Substitutions in a minibinder against a HicB-like antitoxin

The target is the HicB-like antitoxin of toxin-antitoxin system domain-containing protein from Cyanophyceae, possibly a single domain of it.

Target sequence: MKTFTAIIERDSQTNLYVGYVPGFPGAHSQGETLDELQQNLREVIEMLLEDTEPIFETEFIGTQQIILHSA

Starting binder: MRIRELRRPRVISAERLRRIFGYLPKFEASRREGNEVTLYVFAIRRYPSGRELAIGQGILYRILDEDRVEITGLTSEELPIEEAEELVRRL

Folding the sequences together gives this model.
């Protein structure tokens, strides 16, 4: 079983969800719903790998919230 | 750039083709020869190292009918932006 973490954003111009896997060139896609995006990402990743091991250019460590205490 | 042929081609709808291989593209180009299409889609990425590259997908597909295509090749590519622009211009 292989798992991948995708960063998901919503493009303000198209209102599409866009997603990519950090450090995995070409592992990105878009969709009108989160379910569509997930399906599309899965299909792209499967075609890129085709039974090979992924080669990551960077290591994903996580996310952090940065809090600004204003006013 | 050489697009690698898939061992297991995938049939998808023509509508999904544009959705699957789209991600805020900066530029793209395609060339059609009969029912076979070569498509390049590039987006601009800035990595934590400070590098700025064109991250591209090269796709080979065959048009099956009005509603379906067969993806026969896919590769990912990282190129200097200038090289990606030249590749698209020459396609």
């Amino acid at each position: 079983m292989k798992t991948f973490t995708a960063i998901i954003e919503r493009d303000s111009q198209t209102n599409l969800y866009v997603g990519y896997v950090p450090g995995f060139p070409g592992a990105h896609s878009q969709g009108e719903t989160l379910d569509e995006l997930q399906q599309n990402l899965r299909e792209v990743i499967e075609m890129l790998l085709e039974d090979t091991e992924p080669i990551f250019e960077t290591e994903f460590i996580g996310t952090q919230q940065i809090i600004l205490h204003s006013a | 750039m050489r697009i690698r042929e898939l061992r297991r081609p995938r049939v998808i709808s023509a509508e999904r083709l544009r959705r699957i291989f789209g991600y805020l593209p900066k530029f793209e180009a395609s060339r059609r020869e009969g029912n076979e299409v070569t498509l390049y889609v590039f987006a601009i990425r800035r990595y934590p190292s400070g590098r700025e590259l064109a991250i591209g997908q090269g796709i080979l597909y065959r048009i099956l009918d009005e509603d379906r295509v067969e993806i026969t090749g896919l590769t990912s590519e990282e190129l200097p932006i200038e090289e990606a622009e030249e590749l698209v211009r020459r396609l």

All structures here are computer models, and the effects on binding are predicted from them rather than measured.

Round 1. Changing I to F at position 20, in the first helix, and L to R at position 74, in the fifth strand, ranks worse than the starting design. I20 lies against target N40 and hydrogen-bonds through its backbone to S29, while L74 covers target M47 and L48. The variant cannot be placed reliably. A charge on that nonpolar patch could be responsible, as could the bulkier ring.

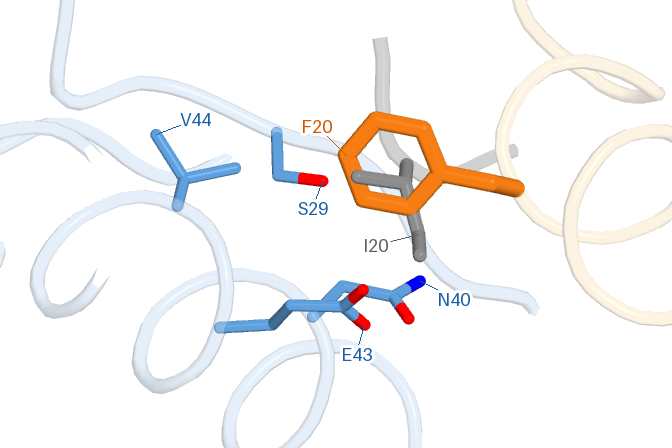
I to F at position 20 with target S29, N40, E43 and V44, showing the old side chain in gray, the new in orange and target residues in blue. In every panel, a dashed line is a polar contact in that particular model; some don't hold up in repeat predictions, and the text doesn't count them.

Round 2. L to S at loop position 6, with E to F at position 78 in the fifth strand, is computed to be unfavorable. L6 rests against target M47 and E50, and E78 sits near the like-charged target E57. Removing that repulsion might help, but small, polar serine offers less surface than leucine. With the pose uncertain, neither effect can be traced.

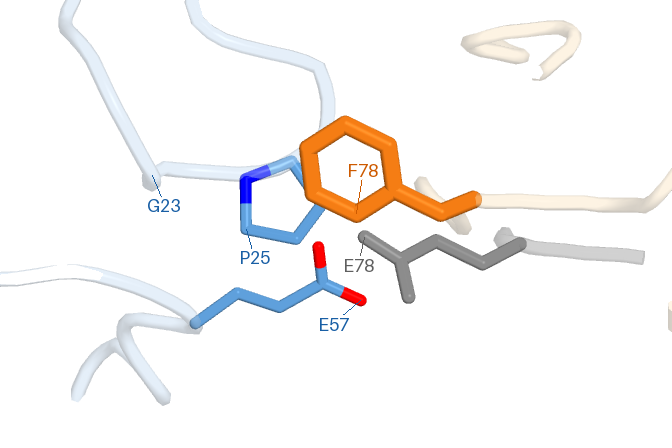
E to F at position 78, with target G23, P25 and E57.

Round 3. A pair in the first helix, R to H at position 19 and I to A at position 20, ranks worse. R19 runs along target Q30 and G31 and forms salt bridges with E32 and E36. Both replacements are shorter and may leave the helix less to rest on, though no dependable pose confirms this.

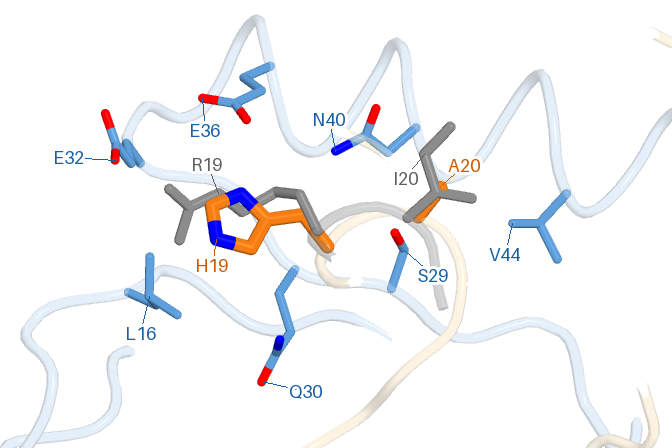
R to H at position 19 and I to A at position 20, with target L16, S29, Q30, E32, E36, N40 and V44.

Round 4. R to F at position 10, in the first strand, and R to M at position 18, in the first helix, are together computed to be unfavorable. R10 pairs with target E46 and leans on M47, whereas R18 only grazes target Q30. The lost salt bridge is the likelier cause, but the variant's placement is unresolved.

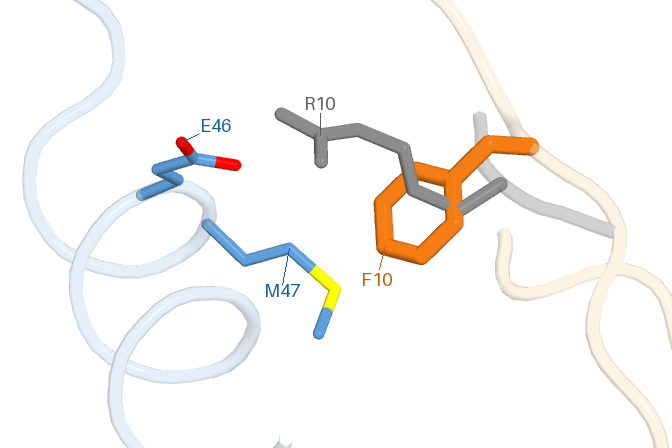
R to F at position 10, laid onto the earlier design's pose, with target E46 and M47.

Round 5. With L to G at position 6 and R to A at position 16, in the first helix, the design ranks worse. R16 hydrogen-bonds to target N40 and pairs with E43. Alanine can do neither, and glycine has no side chain to cover target M47. The model finds no trustworthy arrangement, and either loss could matter.

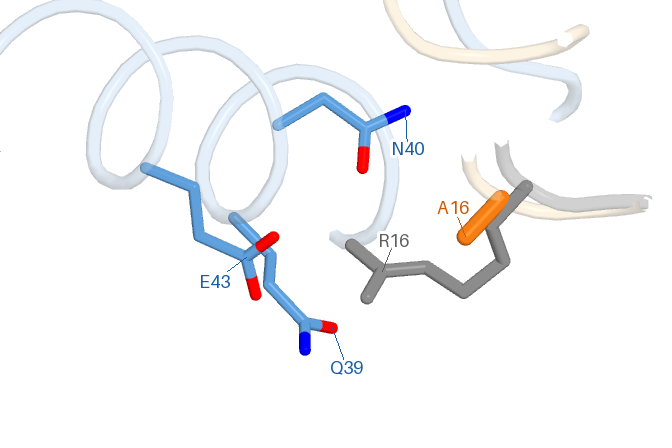
R to A at position 16, laid onto the earlier design's pose, with target Q39, N40 and E43.

Round 6. R to H at position 16 and R to M at position 19 rank better, and both enter the incumbent. H16 holds target E43 by a hydrogen bond instead of a salt bridge and gives up N40. M19 trades the salt bridges to target E32 and E36 for a seat against L16, Q30 and E32. Binder F21 loses touch with target V44. This acidic stretch apparently does not require arginines, and methionine's flexible, nonpolar chain may suit target L16, though the credit belongs to the pair.

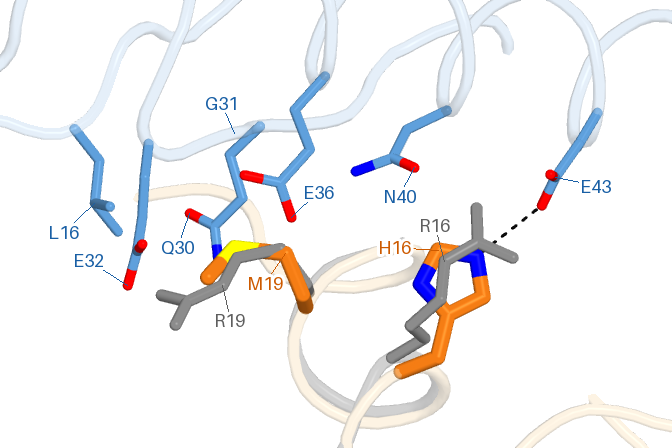
R to M at position 19 and R to H at position 16, with target L16, Q30, G31, E32, E36, N40 and E43.

Round 7. On its own, L to D at position 6 is computed to be strongly unfavorable. Where leucine meets target M47 and E50, aspartate would bring a negative charge close to an acidic loop. Repulsion and lost nonpolar contact are plausible reasons, but the pose is too uncertain to show them.

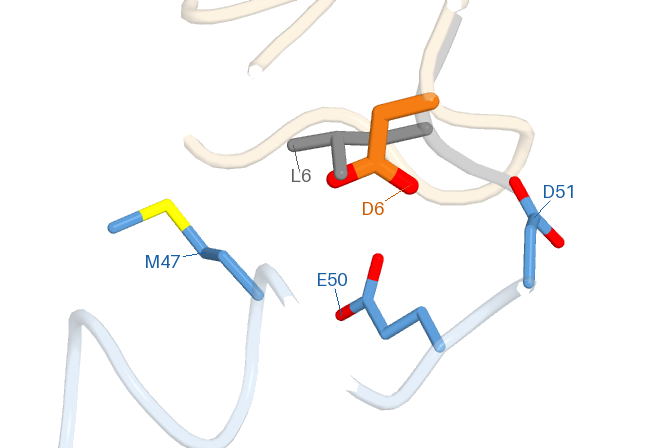
L to D at position 6, with target M47, E50 and D51.

Round 8. I to S at position 55, in the fourth strand, and I to W at position 71, in the fifth, rank far worse. In the incumbent, I55 only skims target G26 and H28, while I71 sits against target M47. No reliable complex emerges. Tryptophan may crowd that methionine, or serine may weaken the binder's own sheet.

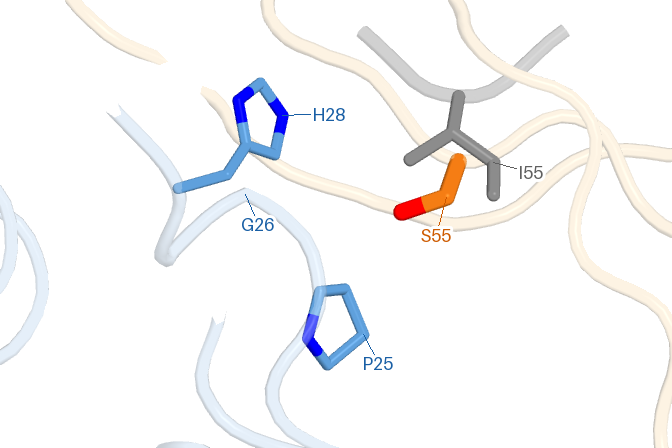
I to S at position 55, with target P25, G26 and H28.

Round 9. E to D at loop position 5 ranks worse. The residue stays peripheral, brushing target D51 instead of E50, but contacts around it shift. Binder R8 and R10 gain salt bridges to target E50, and R7 gains a backbone hydrogen bond to D51. Binder R4 loses its salt bridge to E50 and its hydrogen bonds to the backbone of target M47 and L48, which may outweigh those gains.

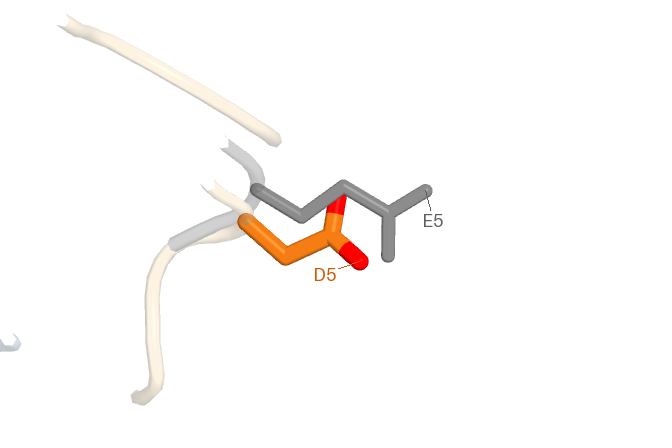
E to D at position 5, with no target residue near enough to be drawn.

Round 10. R to K at loop position 7, with S to A at position 76 in the fifth strand, is computed to be favorable, and both are carried forward. K7 lies against target E50 as arginine did, keeping the backbone hydrogen bond to it and the salt bridge to D51. A76 gives up serine's hydrogen bond to the backbone of target P25 and has only glancing contact with P25, G26 and L48. The contacts do not explain the improvement.

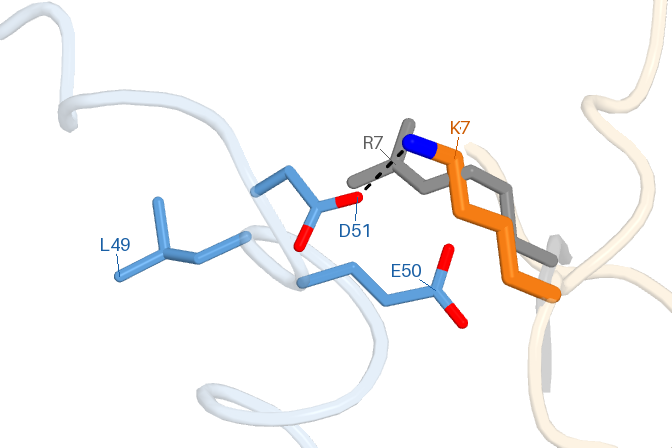
R to K at position 7, with target L49, E50 and D51.

Round 11. The design ranks far worse with R to M at loop position 4 and A to L at position 43, in the third strand. M4 merely rests against target D51, without arginine's bonds to M47, L48 and E50. L43 reaches target H28, where alanine had no steady contact, and binder R10 switches from target E46 to E50. Losing R4 at the end of the target's helix, where backbone carbonyls favor a positive donor, is a likely but unisolated cause.

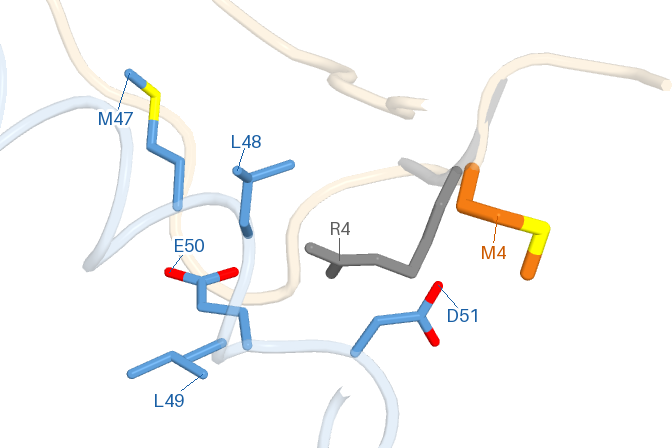
R to M at position 4, with target M47, L48, L49, E50 and D51.

Round 12. Q to H at position 57, in the fourth strand, ranks far better and joins the incumbent. Glutamine hydrogen-bonds to the backbone of target G26 and to both the backbone and side chain of H28. Histidine keeps the G26 bond, drops those to H28 and lies against both residues. Binder Y23 gains contact with target S29, while M19 loses G31. The close fit of a flat, polar ring seems to count for more than the extra hydrogen bonds.

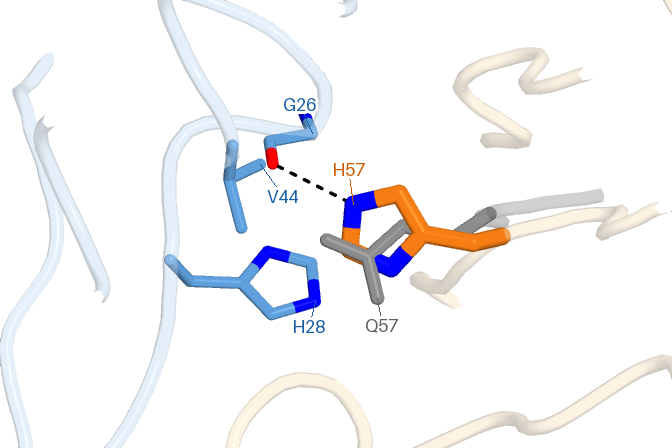
Q to H at position 57, with target G26, H28 and V44.

Round 13. R to P at loop position 8 is computed to be strongly unfavorable. R8 makes a backbone hydrogen bond to target E50 and a salt bridge to D51. Proline, with neither an amide hydrogen nor a charge, hardly meets E50. Binder H16 gains contact with target E43, but R4 loses its hold on M47, L48 and E50, suggesting that the disturbance spreads along the loop.

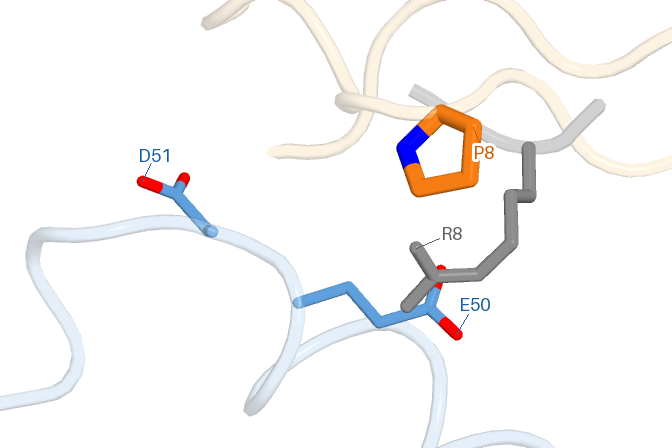
R to P at position 8, with target E50 and D51.

Round 14. Y to F at loop position 23 and A to Q at position 76 together rank far worse. F23 stays against target V18 and H28 but loses S29, and binder L24 leaves target V18. Q76 touches target P25, as A76 does in the incumbent. The missing hydroxyl or the longer glutamine may unseat the binder, but these modest shifts do not clearly explain so large a drop.

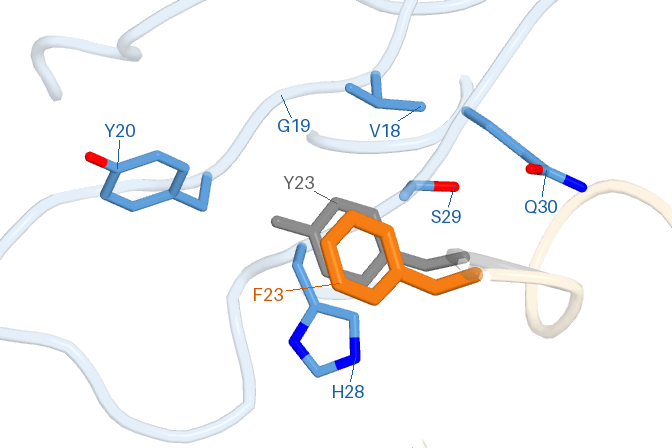
Y to F at position 23, with target V18, G19, Y20, H28, S29 and Q30.

Round 15. L to H at position 6 and R to H at position 8 are computed to be strongly unfavorable. H6 still contacts target M47 and E50. H8 keeps the backbone hydrogen bond to E50 but loses the salt bridge to D51, and binder R4 again lets go of M47, L48 and E50. Together with round 13, this suggests that the charge at position 8 matters, although H6 may contribute.

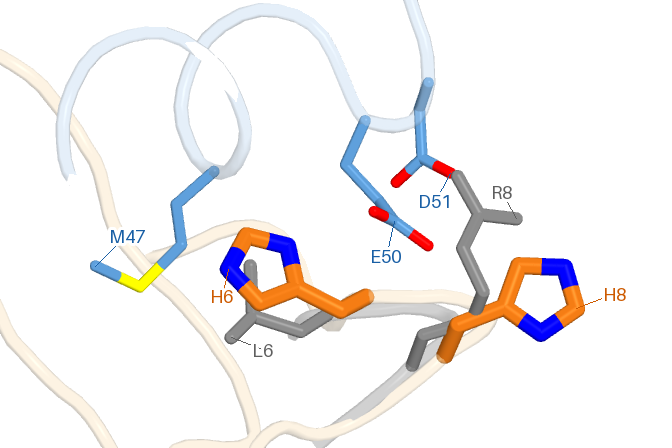
L to H at position 6 and R to H at position 8, with target M47, E50 and D51.

Round 16. H to F at position 57 ranks worse. Phenylalanine covers target G26 and H28 and reaches V44, but cannot make histidine's hydrogen bond to the G26 backbone. Elsewhere, binder H16 gains a hydrogen bond to target N40 and F21 meets M47, while Y23 loses S29 and L24 exchanges D11 and V18 for T14. Given round 12, the site appears to prefer a ring that can also hydrogen-bond.

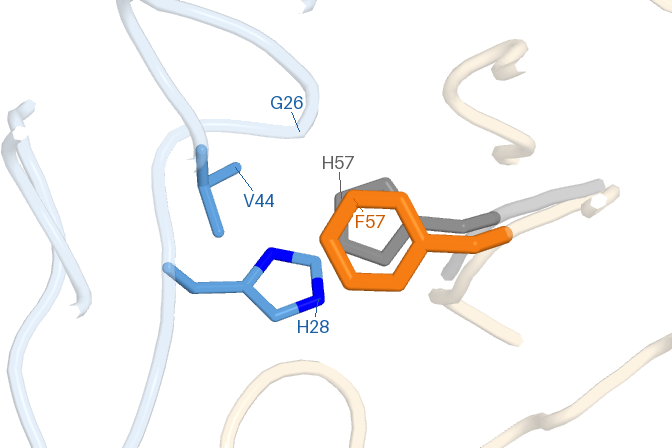
H to F at position 57, with target G26, H28 and V44.

The best design is the incumbent from round 12. It carries K7, H16, M19, H57 and A76, has a confidently modelled interface and ranks far better than the start.

Final binder: MRIRELKRPRVISAEHLRMIFGYLPKFEASRREGNEVTLYVFAIRRYPSGRELAIGHGILYRILDEDRVEITGLTAEELPIEEAEELVRRL

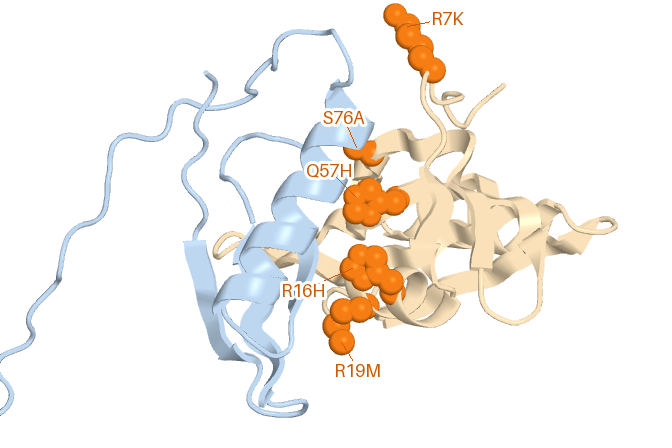
The whole final complex, with the target in pale blue, the binder in pale orange and side chains that differ from the start as orange spheres.

Against this target, the predictions favor a positively charged binder loop beside target E50 and D51, with R4, R8 and K or R at position 7, supported by R10 at target E46. They favor aliphatic side chains at binder positions 6, 71 and 74 around target M47 and L48. Histidine at position 57, against target G26 and H28, gives the clearest single gain.

Support for the other positions comes from paired substitutions and is less certain. The predictions favor H16 at target E43, M19 beside target L16 and Q30, I20 against target N40 and V44, Y23 over target V18 and H28, and a small residue at position 76 near target P25. They disfavor an acid at position 6, proline at position 8, a purely nonpolar ring at position 57, and changes that pull R4 away from the end of the target's helix.